A binder for this site has to reconcile two kinds of chemistry. The target, an element excision factor XisI family protein from Thiotrichales, presents tryptophan and leucine side chains close to acidic groups and polar loops. Covering nonpolar surface releases water, but any polar group buried along with it needs a new hydrogen-bonding partner.

Target sequence: METSIVFYQRCIKQILNEYALLQTAQLTTELVFDDERGHYLVLWLGWNGHKRIHECAIHIDIINDKIVIQWNDTEELLEDSLLSLGVPKEHIIIGTIPPLLSASSHENNQTYSRAA

The starting binder is a nanobody of 126 residues: QVQLVESGGGLVQAGDSLRLSCAASGRTISDLVMAWFRQAPGKEREFVAAINLDGDRTYYADSVRGRFTISKDNAKNTVNLRMNSLKSEDTAIYYCAANVAPSILRLLNPERVDYWGQGTQVTVSS

A model of the two together, with the target as the first chain:
């Protein structure tokens, strides 16, 4: 019998493992899964010329039986992916809003939509 | 170490079409997320369109959706912007941009862009 936490862990790992297939000549994608503490990270590691790249691409936590998206610097629609795997919407918390979607000091701020 | 050179700008009439090209050197475009920005006189540089590593996902500003098409040509190592139904509001310097990290969201912020081209002028007269 699968508990809700075990189910959420599996959903997160499925999404992040698929993302980890993304590689370039300059970057590797590394996964850090901590089931005991409920932390799930995707890291970009590599080099841009002389500049070391060591950055968090995605950070998801499980907190109080809910999935919390703490950081997403990628194009992945993490909430949609979790919903499609069967995670209830009320158990998905958006922990941050990407700065580029803000209606800040950039009047007529760029908006974007996904084209298939 | 990556150089981006735009071409194809010019003076056109409203309703015309134009194709911009951005030639990349120093790195294959299959390893870069790429975008077009534009800057009209007296305005801030704004996002126009972006394309991911594989070219299978594209993103557009609402003001250009349905009129502009971004694409990659891996054989020529170029990213292109086909602009249809041009309006006077499209008059701007168009800039090519590229990032090494495979994040479109990062590329949408001009301050987080790794590489910029020099720009090409597009002028649309009515």
């Amino acid at each position: 019998m699968e508990t809700s936490i075990v189910f959420y862990q599996r959903c997160i790992k499925q999404i992040l493992n698929e993302y980890a297939l993304l590689q370039t000549a300059q970057l590797t994608t590394e996964l850090v899964f901590d089931d005991e503490r409920g932390h799930y990270l995707v890291l970009w590691l590599g080099w841009n010329g002389h500049k070391r790249i060591h950055e968090c691409a995605i950070h998801i936590d499980i907190i109080n039986d809910k999935i919390v998206i703490q950081w997403n610097d990628t194009e992945e629609l993490l909430e949609d992916s979790l919903l499609s795997l069967g995670v209830p919407k009320e158990h998905i918390i958006i922990g941050t809003i990407p700065p580029l979607l803000s209606a800040s000091s950039h009047e007529n701020n760029q908006t974007y939509s996904r084209a298939a | 170490q990556v150089q981006l050179v735009e071409s194809g700008g010019g003076l056109v009439q409203a309703g015309d079409s134009l194709r911009l090209s951005c030639a990349a050197s120093g790195r294959t475009i299959s390893d870069l997320v790429m975008a077009w920005f534009r800057q009209a006189p007296g305005k801030e540089r704004e996002f126009v369109a972006a394309i991911n590593l594989d070219g299978d996902r594209t993103y557009y500003a609402d003001s250009v959706r349905g009129r502009f098409t971004i694409s990659k040509d891996n054989a020529k190592n170029t990213v292109n912007l086909r602009m249809n139904s041009l309006k006077s509001e499209d008059t701007a310097i168009y800039y090519c941009a590229a990032n090494v990290a495979p994040s479109i969201l990062r590329l949408l912020n001009p301050e987080r862009v790794d590489y910029w081209g020099q720009g090409t002028q597009v002028t649309v007269s009515s």

All structures and effects on binding described here are computed by a prediction model, and none is measured at the bench. Residues are numbered sequentially along each chain, without an antibody numbering scheme. Each round mutates the baseline, the best design so far, and is compared with it.

At the start, the binder's CDR3 lies across target W44 and the loop from D73 to E75. CDR1 meets target T24 and Q26, while CDR2 and the adjoining framework run alongside target Y112 to A115.

## Round 1: I104L

I104L in CDR3 leaves predicted affinity about where it was. Both isoleucine and leucine rest against target E75. The two isomers differ in where they branch, and here either shape appears to serve. The baseline keeps I104.

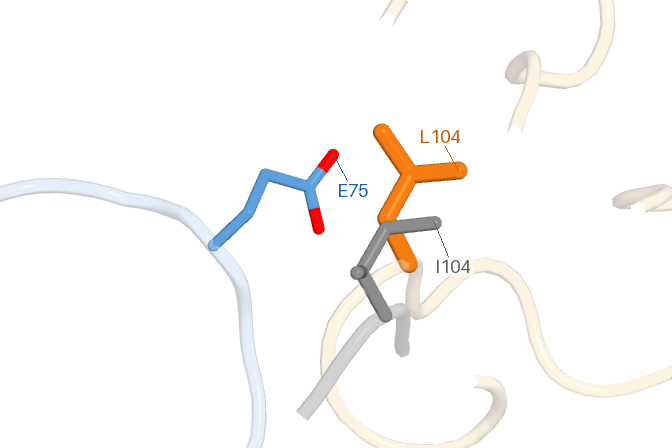
I104L beside target E75, with the old side chain in gray, the new one in orange and target residues in blue. Each close-up shows one of several predicted models, with close polar atoms joined by dashes; the description keeps to bonds found in a majority of the models.

## Round 2: V100G

V100G is expected to reduce affinity. In CDR3, the valine lies against target L27 and N48, whereas with glycine the model cannot place the binder reliably. Removing the side chain takes away contact surface and frees the backbone, either of which could unsettle the loop. V100 stays.

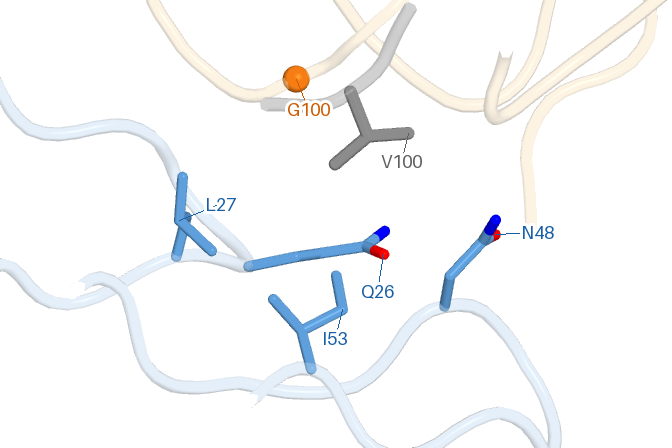
V100G with target Q26, L27, N48 and I53.

## Round 3: L105K

With L105K, the modelled interface improves greatly. The CDR3 leucine touches target T74 and Y112. Lysine keeps the T74 contact and forms hydrogen bonds to the backbone of target N72 and T74, while its own backbone bonds to target E75. Binder L53 loses its contact with target T24.

Backbone carbonyls are good acceptors for a lysine ammonium group, so the likely gain is that the side chain now satisfies polar atoms that leucine cannot. L105K enters the baseline.

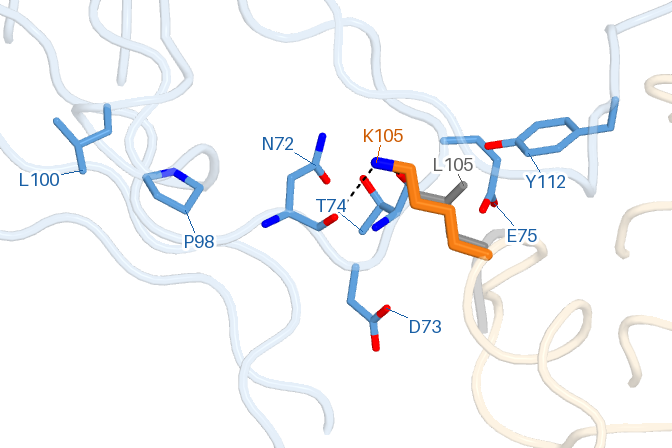
L105K with the target loop from N72 to E75 and target Y112.

## Round 4: R106P

R106P makes little difference to predicted affinity. The CDR3 arginine's salt bridge with target E55 gives way to a proline resting on target D73. The binder shifts, and hydrogen bonds from its S103 and K105 to the backbone of target D73 and T74, respectively, disappear. The contacts do not explain why these losses cost so little. R106 is retained.

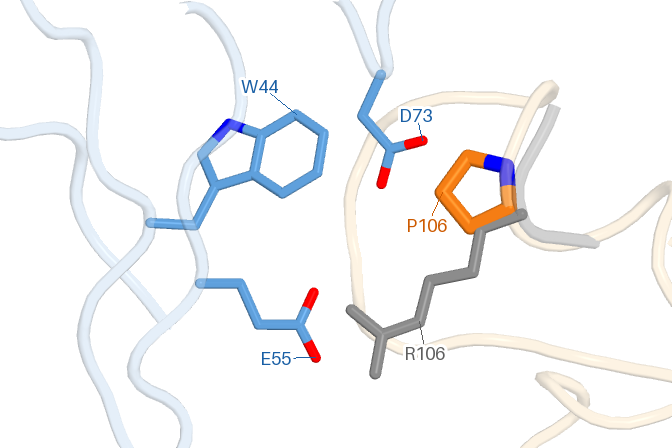
R106P with target W44, E55 and D73.

## Round 5: I104L

When I104L is made on the baseline containing K105, the modelled interface deteriorates. Isoleucine here lies against target E75 and bonds to it through the binder's backbone. Leucine only grazes E75, the hydrogen bond is lost, and the binder moves.

The same mutation was neutral in round 1, which suggests that side-chain shape matters more once K105 ties this segment to the target loop. I104 remains.

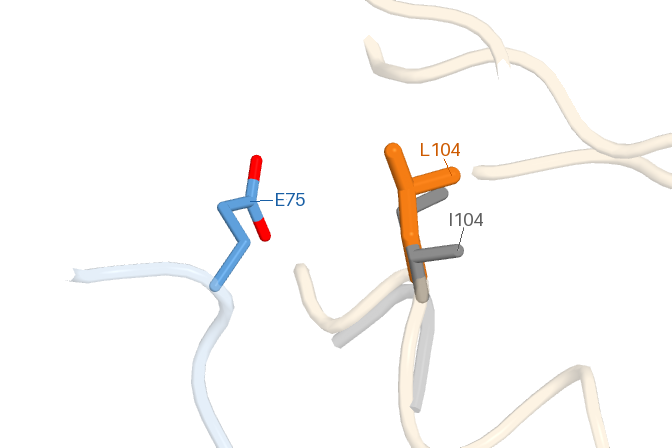
I104L beside target E75.

## Round 6: M34S/A101L

The pair M34S/A101L is expected to enhance affinity. Neither residue at CDR1 position 34 makes lasting contact with the target. In CDR3, alanine touches target W44, and leucine extends that contact to target E55. Binder R57 gains a salt bridge with target E76, while binder R112 loses one with target D73. Contacts of binder V100 with target I53 and binder Y115 with target N48 also lapse.

Fuller coverage around the tryptophan is a plausible benefit, but the two mutations' contributions cannot be separated. Both are carried forward.

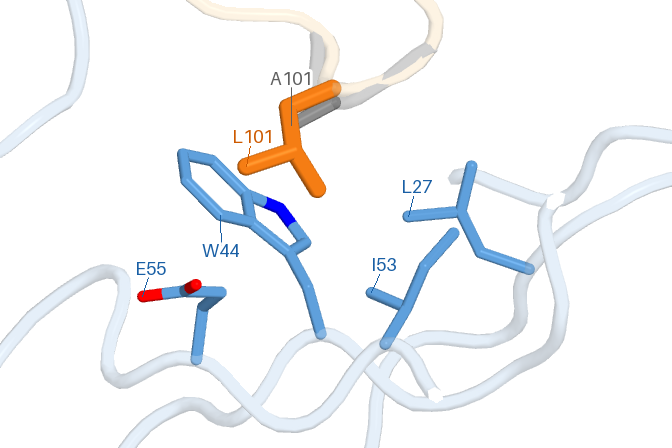
A101L with target L27, W44, I53 and E55.

## Round 7: R27Y

R27Y in CDR1 improves the modelled interface. Like arginine, tyrosine lies against target Q26 and hydrogen bonds to target N48, but it also bonds to the backbone of target G49. Binder D31 now touches target A25, and binder Y115 regains contact with target N48.

A rigid ring bearing a hydroxyl that can both donate and accept hydrogen bonds seems well suited to this uncharged, polar patch. Y27 joins the baseline.

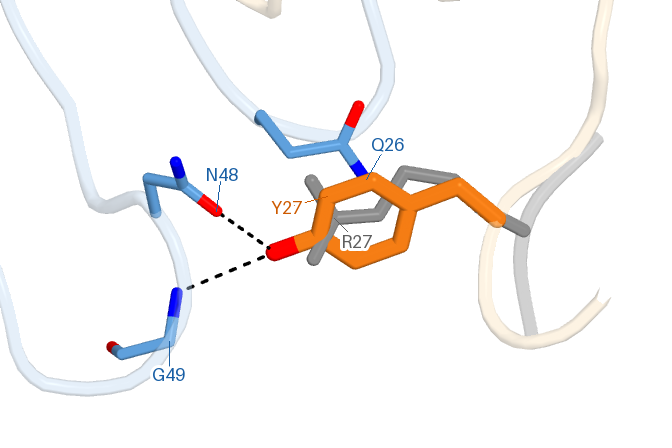
R27Y with target Q26, N48 and G49.

## Round 8: D31E/P102R

A large reduction in affinity is expected from D31E/P102R. In the baseline, binder D31 touches target T24 and A25, and binder P102 nestles among target L22, L27 and W44. The double mutant has no dependable modelled position on the target.

Replacing a compact, rigid proline with a long cation in nonpolar surroundings is the more obvious suspect, although the longer acid at 31 may contribute. Neither mutation is kept.

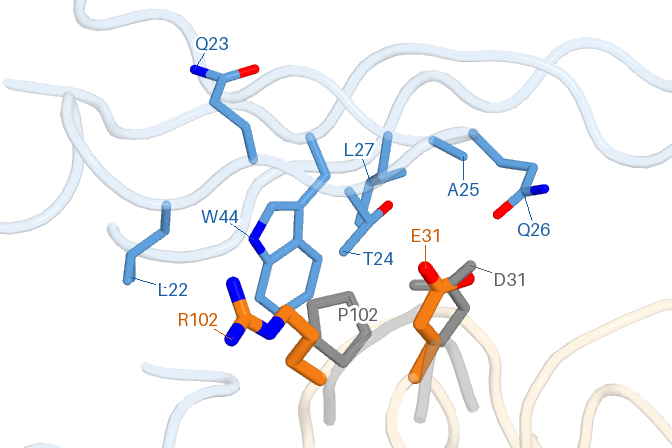
P102R and D31E with target L22, T24, A25, L27 and W44.

## Round 9: Y27R/Y59K

The modelled interface deteriorates sharply with Y27R/Y59K. Arginine at 27 keeps the contacts with target Q26 and N48 but lacks the bond to G49. In CDR2, Y59 rests against target Y112, whereas lysine finds no consistent partner. Binder D31, L53 and Y115 also lose contacts.

Y27R undoes round 7, which presumably explains part of the decline. Its greater size here suggests a further cost from removing the ring at 59. Both tyrosines stay.

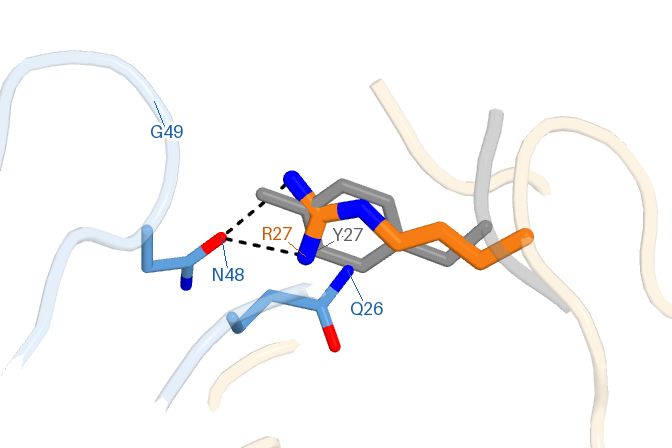
Y27R with target Q26, N48 and G49.

## Round 10: Y59H/S103V

Y59H/S103V is expected to reduce affinity substantially. Histidine at 59 fails to maintain the contact with target Y112. In CDR3, S103 touches target W44 and hydrogen bonds to the backbone of target D73, while valine touches both residues but has no hydroxyl for that bond. Binder L53 also leaves target L22 and T24.

New contacts elsewhere, including one between binder L101 and target L27, do not compensate. Either mutation could be responsible, and the baseline takes neither.

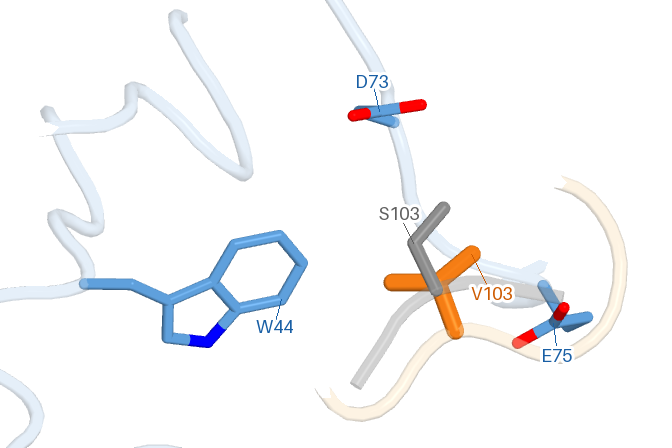
S103V with target W44, D73 and E75.

## Round 11: Y27D

With Y27D, predicted affinity falls. Aspartate hydrogen bonds to target Q26 but gives up tyrosine's bonds to target N48 and G49. Binder L53 and Y115 lose their respective contacts with target T24 and N48, though binder Y59 gains one with target E75.

Aspartate is probably too short to span the patch. Arginine reaches N48, but of the residues tried only tyrosine also bonds to G49. Y27 is retained.

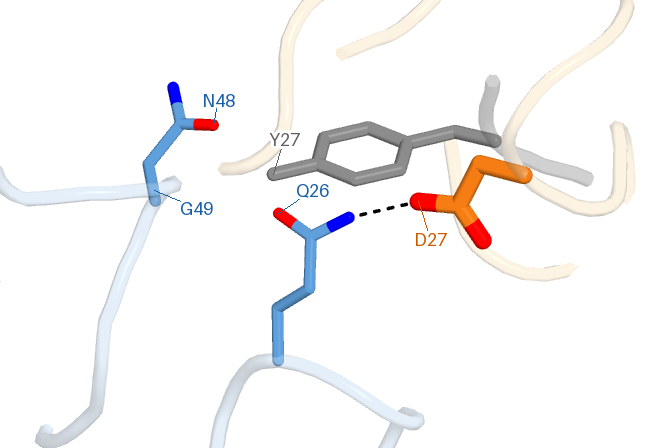
Y27D with target Q26, N48 and G49.

## Round 12: L101I

The modelled interface is essentially as good with L101I as without it. Isoleucine preserves leucine's contacts with target W44 and E55 and adds target I53, which binder V100 now touches too. Binder D31 loses its contact with target A25. Nonpolar bulk appears to matter more here than the position of the branch. The baseline keeps L101.

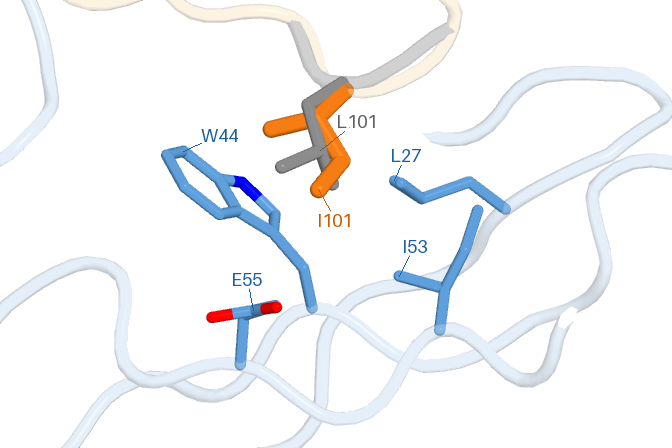
L101I with target L27, W44, I53 and E55.

## Round 13: T58M

No appreciable change in affinity is expected from T58M in CDR2. Threonine makes a backbone-to-backbone hydrogen bond with target A115, while methionine has no persistent target contact. That bond lies near the end of the target chain, where mobility may limit its value. T58 stays.

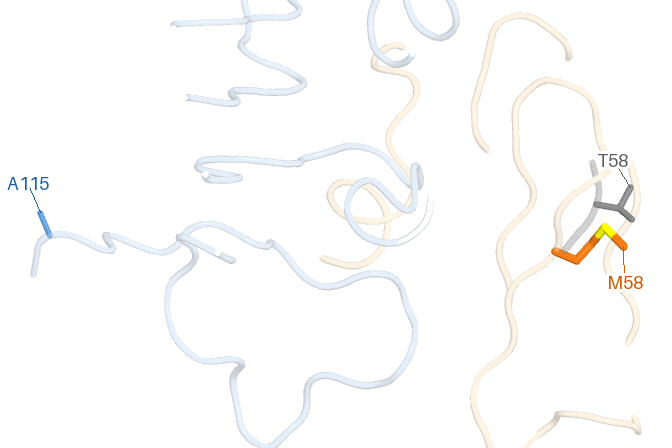
T58M beside target A115.

## Round 14: D114N

D114N leaves the modelled interface at much the same quality. This CDR3 aspartate only brushes target N48, and asparagine does not engage the target steadily. Neighbouring binder Y115 also loses its contact with N48. A charge so peripheral apparently contributes little, and D114 is left in place.

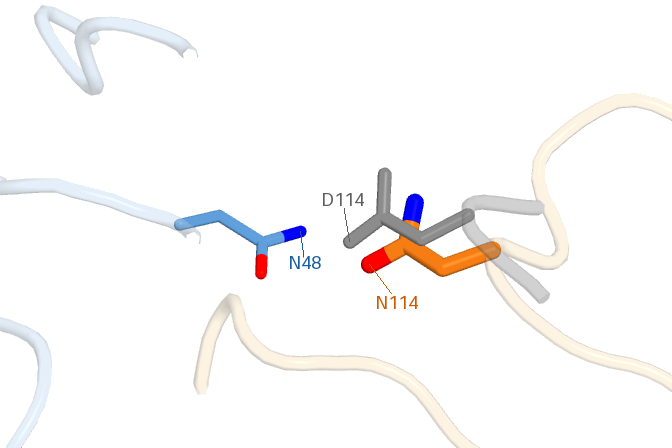
D114N beside target N48.

## Round 15: L101G

L101G causes a severe deterioration of the modelled interface. Leucine's contacts with target W44 and E55 vanish, and glycine makes only a glancing contact with target L27. Binder R106 now lies against W44 and E55, but binder P102 loses target L27 and binder L53 loses target T24.

Since isoleucine is tolerated, the likely problem is lost nonpolar bulk, perhaps compounded by a more flexible loop. L101 remains.

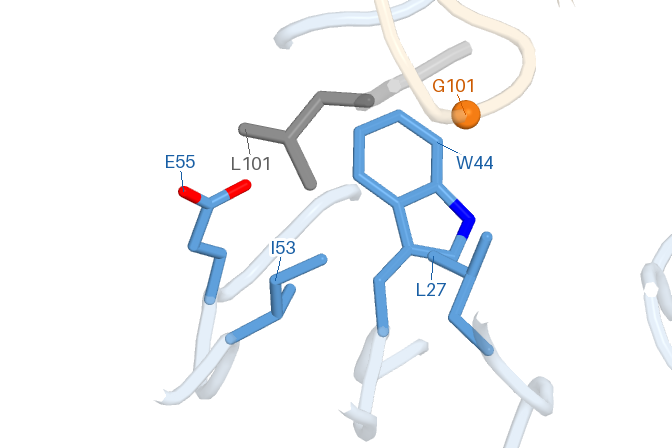
L101G with target L27, W44, I53 and E55.

## Round 16: S103Y

S103Y is expected to reduce affinity greatly. Tyrosine touches target W44, A57 and D73, but serine's hydrogen bond to the D73 backbone is gone. Binder L101 gains contact with target L27 and I53, while binder K105 loses its close fit against target T74, and binder D31 and L53 lose contacts too.

The ring probably crowds a space suited to a small hydroxyl-bearing residue. Valine also forfeited this bond in round 10, though alongside another mutation. S103 is kept.

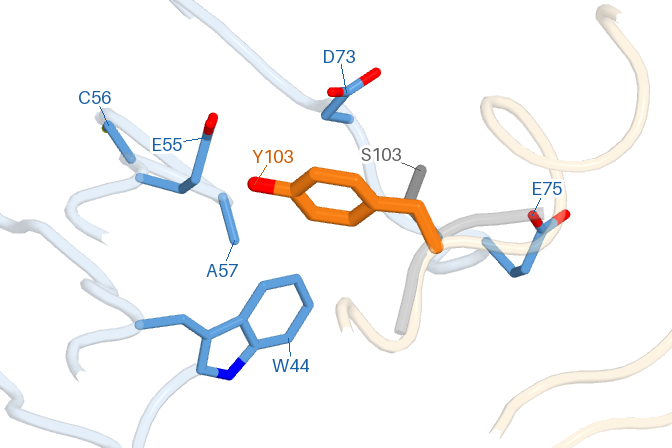
S103Y with target W44, E55, A57, D73 and E75.

## What the target asks of a binder

The best design is the baseline established in round 7, carrying R27Y/M34S/A101L/L105K. Its interface is predicted with confidence, and its expected affinity is far above that of the starting design.

Final sequence: QVQLVESGGGLVQAGDSLRLSCAASGYTISDLVSAWFRQAPGKEREFVAAINLDGDRTYYADSVRGRFTISKDNAKNTVNLRMNSLKSEDTAIYYCAANVLPSIKRLLNPERVDYWGQGTQVTVSS

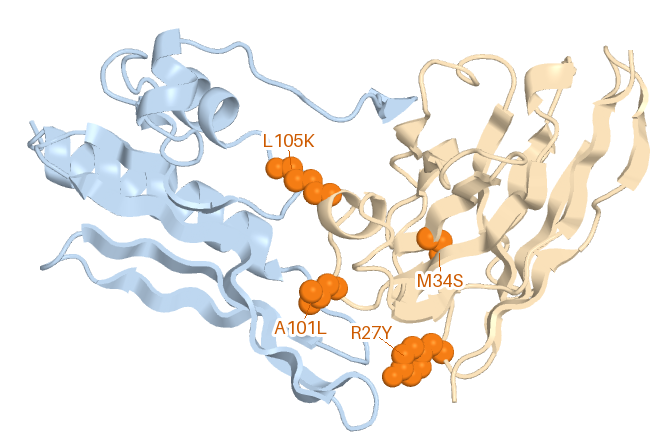
The whole final complex, with the target in pale blue, the binder in pale orange and side chains that differ from the start as orange spheres.

The predictions favor a CDR3 that is nonpolar where it covers target L27 and W44 and offers hydrogen bonds where it meets target N72 to E75. On the binder, this means valine at 100 and leucine or isoleucine at 101, followed by a small serine at 103, isoleucine at 104 and lysine at 105. The lysine, which reaches the target's backbone, gives the largest predicted gain.

Outside CDR3, the predictions favor tyrosine at binder position 27, spanning target Q26, N48 and G49. Keeping binder P102 and Y59 also looks prudent, although both were changed only in pairs. Binder positions 58, 106 and 114 tolerate the substitutions tried, so a modelled hydrogen bond or salt bridge is not necessarily an important one.

The predictions weigh against glycine at binder position 100 or 101, a bulky ring at 103, leucine at 104 once K105 is present, and either charged residue tried at 27.